Engineer: The target is deoxyuridine 5'-triphosphate nucleotidohydrolase from a flowering plant (Mesangiospermae): MAANGATENGSPGIQEPSLKVPKLSENGAAVDHHHLPLLKVKKLSQNAVLPSRASHLSAGYDLSSAAEGNVPARGKALIPTDLSIAIPEGTYARIAPRSGLAWKHSIDVGAGVIDADYRGPVGVILFNHSDVDFEVKPGDRIAQMIIERIMTPYVVEVGDLDSTVRGAGGFGSTGV

The starting binder is a nanobody: EVQLVESGGGLVQAGGSLRLSCVASGITVEDSWLAWYRQPPGNERDWVATIWKERLYYADSVKGRFTVSRDNAKNTLYLQMNSLEPEDTATYYCWDFINAIWGQGTLVTVSS

Predicted complex (target, then binder):
């Protein structure tokens, strides 16, 4: 959710998407004049700032605070963006820290999984790992949002797993 | 332990009104990020409204008809539903974003 609420319990919803449309979010692979998938954004207040990327190759879209706030020293705060978004099917949005805030002010991001069907307001959970309060003003860029393609395979319980070269080696065992 | 208990559901004719309550324990409603969701029969759970401090957010389908509010003394979140339509028939749930906790739900049936 918004930094914290995107992880609704998958209540047992039905999934019968209407197949009426859209090639927009479908596979734009062979696009001659079809445009790439869209990040659709609705501003929920006048203080909302549209997400933007710093350059055309940036992975993240800056998210800005819609409100004045304070992240207490050694504490946390939930910062509103006053945005609602619609992202392409087959993706999710991840809220990530901005490197400058993380390095200079010890600001971290909690939670941050936004499901493709979430239409509520996007908020950002900030943790402050320093001993100094961190002030937030409207318009401040407080996080970034990355749209990531994902797979959501059907879950199947098995009694055993296939062997691999890595086996149970875990982190670092692949020798890179 | 955080708990949310919804009440106030029932049968109402189209055009009518109901007020749902969500009584919280283990959290303070005033300081919380809370929402109402609803699950129509046979369908997935849909977002309805969110309250965060003085900020109120509504799904387009209910804007102007539904109002979320709270009573801090009773530690209770409310959903006032006016001009109800048959499409508002659903089980309504209270949700706490911080603790990721649902209430048990209260059924609203709107007959035509």
């Amino acid at each position: 959710m918004a930094a914290n609420g995107a992880t609704e319990n998958g209540s047992p919803g039905i999934q019968e998407p209407s197949l009426k449309v859209p090639k927009l979010s479908e596979n734009g692979a062979a696009v001659d004049h079809h445009h790439l998938p869209l990040l659709k954004v609705k501003k929920l207040s006048q203080n909302a700032v549209l997400p933007s990327r710093a350059s055309h190759l940036s992975a993240g879209y800056d998210l800005s605070s819609a409100a004045e706030g304070n992240v207490p020293a050694r504490g946390k705060a939930l910062i509103p963006t006053d945005l609602s978004i619609a992202i392409p099917e087959g993706t999710y949005a991840r809220i990530a820290p901005r490197s400058g805030l993380a390095w200079k002010h010890s600001i971290d991001v909690g939670a941050g999984v936004i499901d493709a069907d979430y239409r509520g307001p996007v908020g950002v959970i900030l943790f402050n790992h320093s001993d100094v309060d961190f002030e937030v003003k409207p318009g401040d860029r407080i996080a970034q949002m990355i749209i990531e393609r994902i797979m959501t395979p059907y879950v199947v319980e098995v009694g055993d797993l296939d062997s691999t070269v890595r086996g149970a080696g875990g982190f670092g065992s692949t020798g890179v | 332990e955080v708990q949310l208990v919804e009440s106030g559901g029932g049968l109402v004719q189209a055009g009518g009104s109901l007020r749902l309550s969500c009584v919280a324990s283990g959290i303070t409603v005033e300081d919380s990020w809370l929402a109402w969701y609803r699950q129509p029969p046979g369908n997935e759970r849909d977002w309805v409204a969110t309250i965060w401090k003085e900020r109120l957010y509504y799904a387009d389908s209910v804007k102007g008809r539904f109002t979320v509010s709270r009573d801090n003394a009773k530690n209770t979140l409310y959903l006032q539903m006016n001009s109800l339509e048959p499409e508002d028939t659903a089980t309504y749930y209270c949700w706490d974003f911080i603790n990721a906790i649902w209430g048990q739900g209260t059924l609203v049936t709107v007959s035509s």

How does it sit?

Analyst: All structures and outcomes here come from predictions, not from binding measurements. Numbering is sequential along each chain, with no antibody scheme.

In the binder's CDR2, Arg55 forms a salt bridge with target Asp82, Tyr57 hydrogen-bonds to the same aspartate, and Thr50 rests on target Pro121. Binder Trp33 and Trp52 lie against target Leu78. From the framework, Trp47 covers the target loop from Arg119 to Pro121, and Asp60 pairs with target Lys42.

Engineer: What does Phe97Gln do? That CDR3 phenylalanine only grazes target Tyr118.

Analyst: The modelled interface improves, and this design becomes the parent. The binder shifts, with the glutamine brushing target Ala3, Asn4 and Tyr118. A polar amide may suit this lightly buried spot better than a hydrophobic ring.

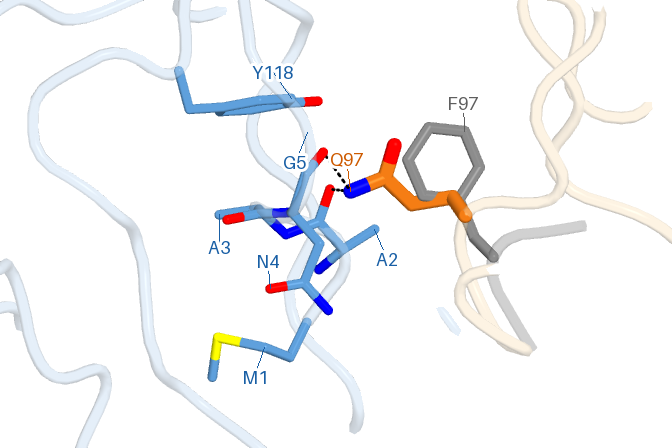
Phe97Gln near target Ala3, Asn4 and Tyr118, with the old side chain gray, the new one orange and target residues blue. The close-ups each come from a single predicted structure, whose polar contacts are dashed; the description keeps to bonds found in a majority of the models.

Engineer: How about Trp33Met with Arg55Ile? In CDR1, Trp33 touches target Leu78, Pro121 and Gly123, while Arg55 meets Pro80 and Asp82.

Analyst: That is a poorer predicted binder. Met33 keeps only Leu78, and Ile55 keeps Pro80 without the salt bridge. In the shifted pose, binder Trp52 picks up target Pro121 through Gly123, apparently too little compensation. Either substitution could be responsible.

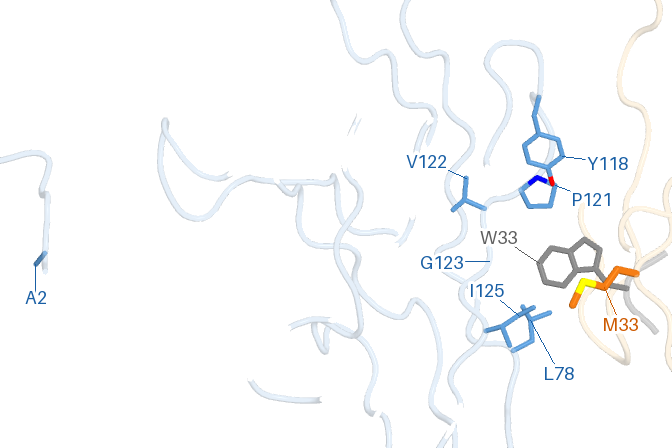
Trp33Met with target Leu78, Pro121 and Gly123.

Engineer: And Arg55Ala alone, replacing the side chain that lies on target Pro80 and pairs with Asp82?

Analyst: The modelled interaction gets much weaker, and the binder has no reliable placement. Alanine offers neither the reach nor the positive charge, which suggests that the arginine is an anchor.

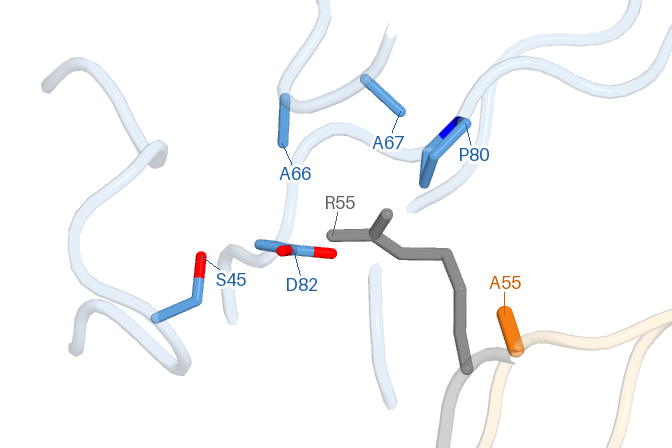
Arg55Ala with target Ala66, Pro80 and Asp82.

Engineer: Binder Thr50 sits against target Pro121. What happens with Thr50Asp?

Analyst: It is predicted to be harmful. The pose moves, though the aspartate still meets Pro121. A carboxylate probably pays for shedding water beside a nonpolar ring that cannot balance its charge.

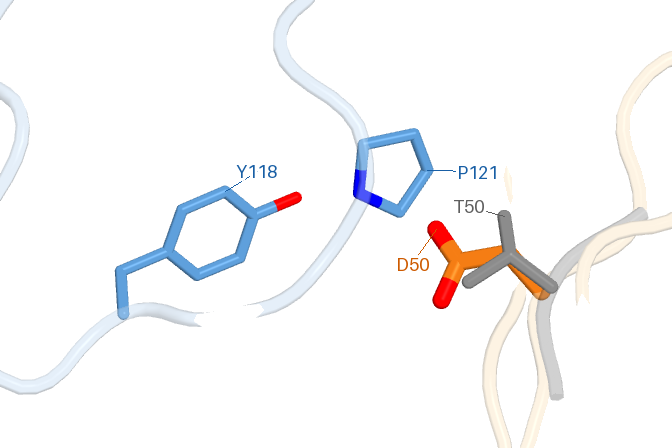
Thr50Asp beside target Tyr118 and Pro121.

Engineer: What about Tyr57Ser? The tyrosine contacts target Leu44, Pro121 and Asp82, hydrogen-bonding to the aspartate.

Analyst: The modelled interface deteriorates sharply. Serine only skims Leu44 and Pro121 and loses the hydrogen bond, although binder Ile98 gains target Ile125 as the pose changes. The ring likely both fills space and carries the hydroxyl out to Asp82.

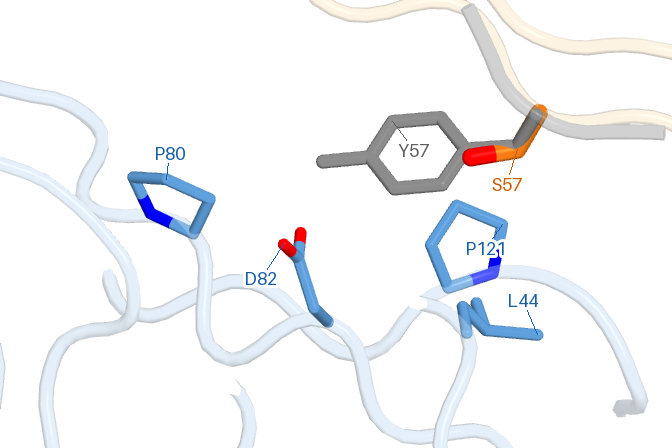
Tyr57Ser among target Leu44, Pro80, Asp82 and Pro121.

Engineer: In CDR3, Ile98 makes glancing contact with target Met1, Leu78 and Ile125. How does Ile98Phe fare?

Analyst: It is predicted to be harmless but no real gain, so the parent stays. The binder adjusts and the ring settles on Leu78. The cost of accommodating its bulk may offset that hydrophobic contact.

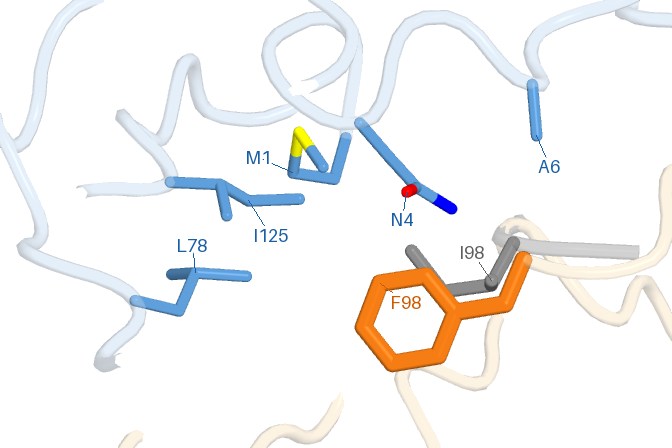
Ile98Phe near target Met1, Leu78 and Ile125, with the old binder laid onto the new pose.

Engineer: What does Thr50Met make of the threonine's spot on target Pro121?

Analyst: The modelled interaction gets weaker. Methionine retains Pro121, and binder Trp52 gains target Pro80, so the contacts do not explain the loss. Confining a long, flexible side chain is one possible cost.

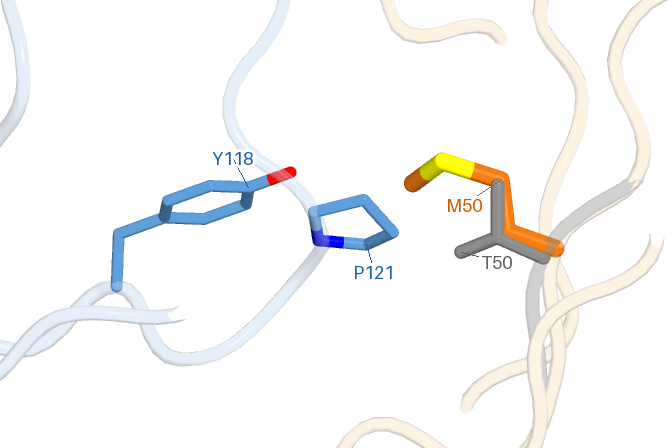
Thr50Met beside target Tyr118 and Pro121.

Engineer: Take Tyr57Ala with Gln97Phe. Tyr57 engages target Leu44, Asp82 and Pro121, and Gln97 brushes Ala3, Asn4 and Tyr118.

Analyst: This is a far poorer predicted binder, with no dependable pose to inspect. It removes the tyrosine and undoes the earlier helpful substitution. Both plausibly hurt, but their shares cannot be separated.

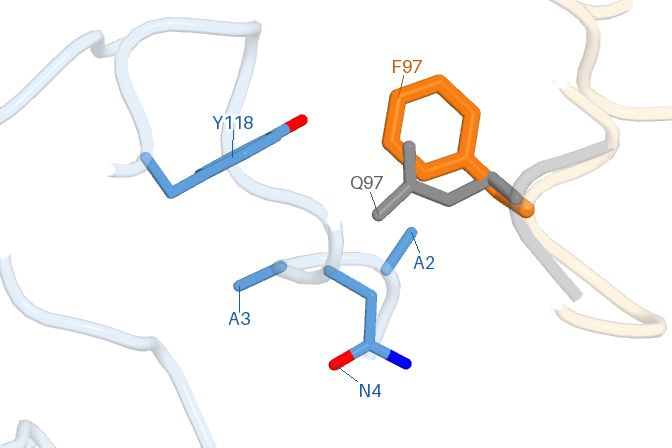
Gln97Phe near target Ala3, Asn4 and Tyr118, with the variant laid onto the parent's pose.

Engineer: And Thr50His with Ala100Gly? Thr50 rests on target Pro121, while Ala100 in CDR3 has no consistent target partner.

Analyst: The modelled interaction gets stronger, and both substitutions join Gln97 in the new parent. The pose shifts, and histidine reaches target Tyr118 as well as Pro121. Its compact, flat ring may fit against those two rings. Gly100 still has no regular partner but could alter the loop's shape, so neither substitution gets sole credit.

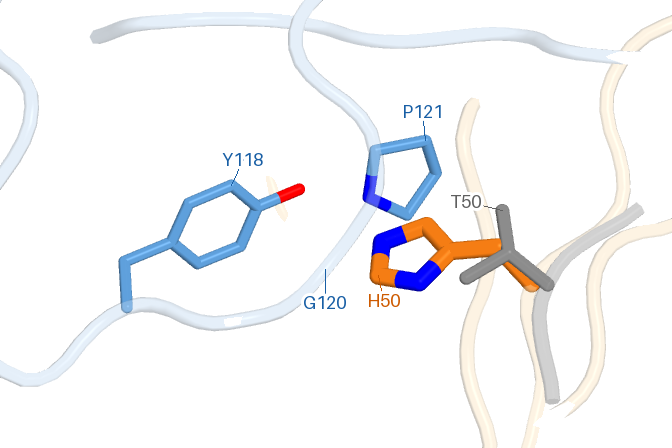
Thr50His with target Tyr118, Gly120 and Pro121.

Engineer: In this parent, Trp33 lies against target Leu78 and Pro121. What follows from Trp33Tyr?

Analyst: The modelled interface deteriorates. With the binder repositioned, tyrosine keeps Leu78 but trades the packing against Pro121 for a hydrogen bond to its backbone. Tryptophan's broader face seems worth more here than that polar link.

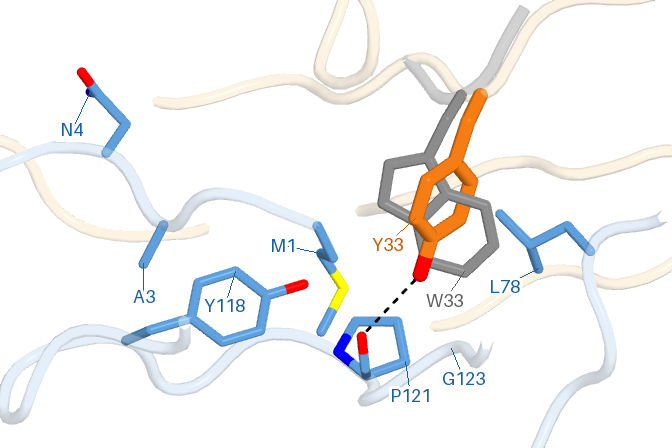
Trp33Tyr with target Leu78, Pro121 and Gly123.

Engineer: How does Arg55Leu do, given the arginine's contacts with target Pro80 and Asp82?

Analyst: It is predicted to be very harmful, leaving the binder's placement uncertain. Leucine could in principle cover a proline, but it cannot pair with aspartate. Together with the alanine and isoleucine designs, this points to the salt bridge as the important feature.

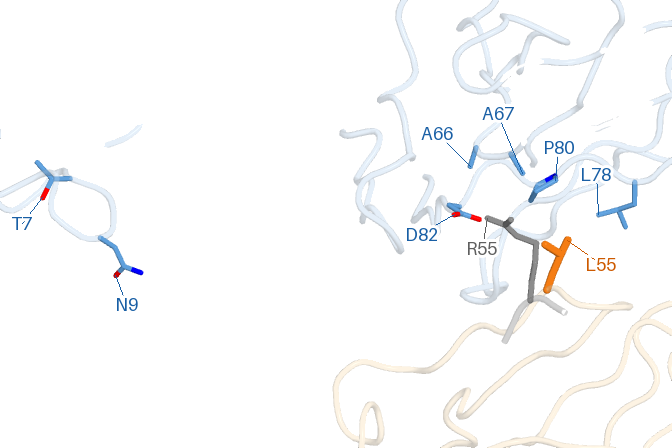
Arg55Leu with target Leu78, Pro80 and Asp82.

Engineer: What of Tyr57Pro, where the tyrosine spans target Leu44, Asp82 and Pro121?

Analyst: A much poorer predicted binder results, and no trustworthy pose emerges. Proline lacks the aromatic ring and the hydroxyl, and its constrained backbone may also distort CDR2.

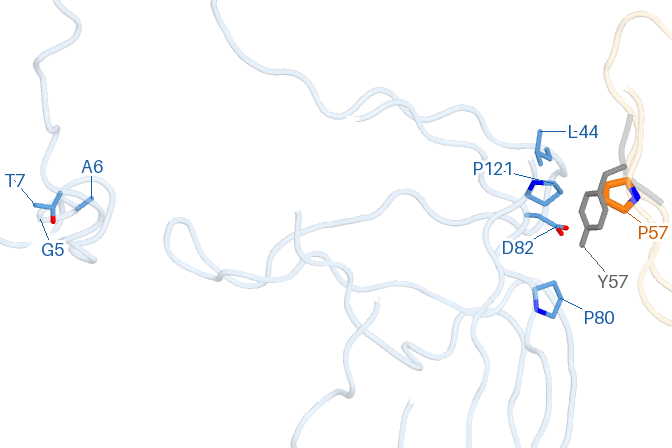
Tyr57Pro with target Leu44, Asp82 and Pro121.

Engineer: Binder Ile98 now leans on target Met1. What does Ile98Leu change?

Analyst: The modelled interface improves, making this the parent. The pose shifts and leucine lies against target Leu78. Phenylalanine also reaches Leu78 without a gain, albeit in an earlier parent, so shape probably matters. Leucine branches farther from the backbone than isoleucine and may fit there without a ring's bulk.

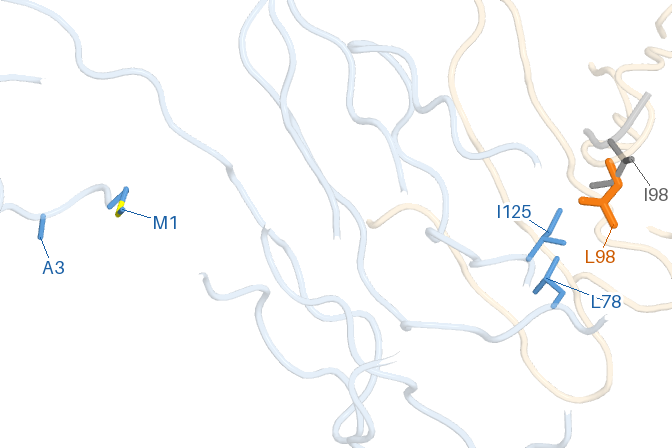
Ile98Leu near target Met1, Leu78 and Ile125.

Engineer: And Lys53Leu? That CDR2 lysine has no lasting contact with the target.

Analyst: The modelled interaction gets weaker. Leucine finds no steady partner either, so the contacts offer no explanation. An indirect effect on the loop is possible.

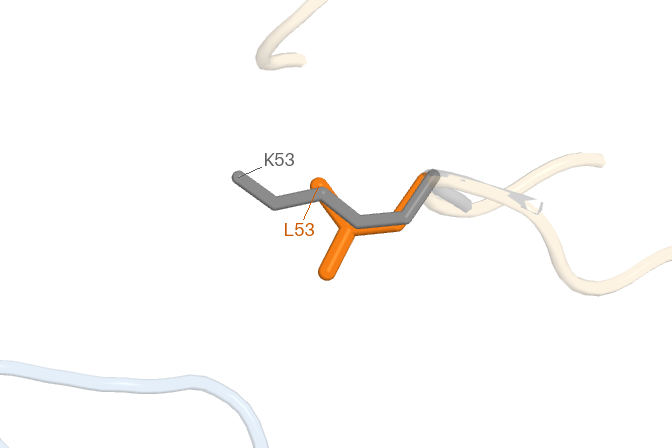
Lys53Leu, with the old binder laid onto the new pose and no target residue close enough to draw.

Engineer: Consider Tyr57Gly with Gln97Met. Tyr57 still meets target Leu44, Asp82 and Pro121, while Gln97 now rests against target Tyr118 and hydrogen-bonds to it.

Analyst: The modelled interface deteriorates greatly, and the binder cannot be placed with confidence. Glycine removes the whole tyrosine side chain, and methionine lacks glutamine's hydrogen-bonding amide. Losing the tyrosine could be enough, so this says little about methionine alone.

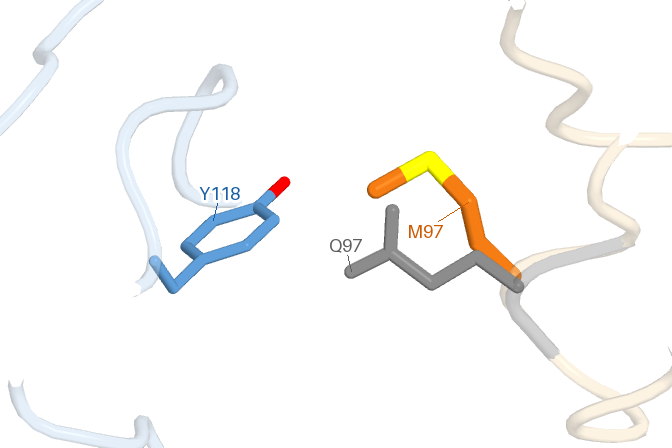
Gln97Met beside target Tyr118, with the variant laid onto the parent's pose.

Engineer: Which design comes out best overall?

Analyst: The one carrying Thr50His, Phe97Gln, Ile98Leu and Ala100Gly. It is a far better predicted binder than the starting design, with a confidently modelled interface. Its sequence is: EVQLVESGGGLVQAGGSLRLSCVASGITVEDSWLAWYRQPPGNERDWVAHIWKERLYYADSVKGRFTVSRDNAKNTLYLQMNSLEPEDTATYYCWDQLNGIWGQGTLVTVSS

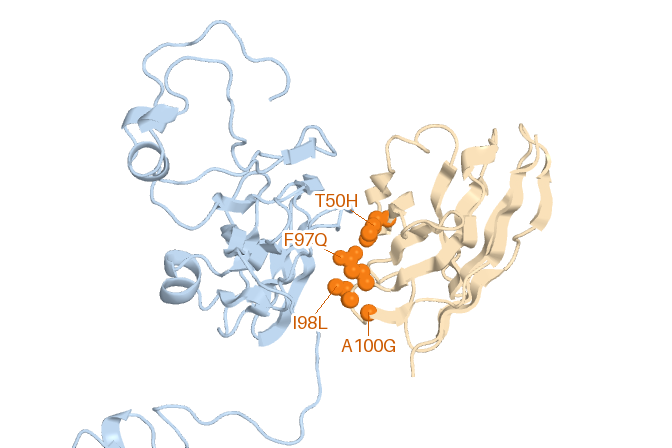
The final complex, with the target pale blue, the binder pale orange and side chains that differ from the start as orange spheres.

Engineer: So what does this target want from a binder?

Analyst: Above all, the predictions favor two CDR2 anchors at target Asp82: a long, positive Arg55 for the salt bridge, and Tyr57, whose hydroxyl bonds to the aspartate while its ring meets target Leu44 and Pro121.

Around target Leu78, they favor a broad Trp33 and an aliphatic Leu98. At target Tyr118, they favor polar Gln97 and the compact ring of His50, though the histidine's benefit is seen only together with Gly100. Binder Trp47, Trp52 and Asp60 also contact the target in the final model, but no substitution tests them.

The predictions argue against removing either anchor, shrinking Trp33, placing aspartate or methionine at binder position 50, or swapping Lys53 for leucine, even though that lysine makes no steady contact.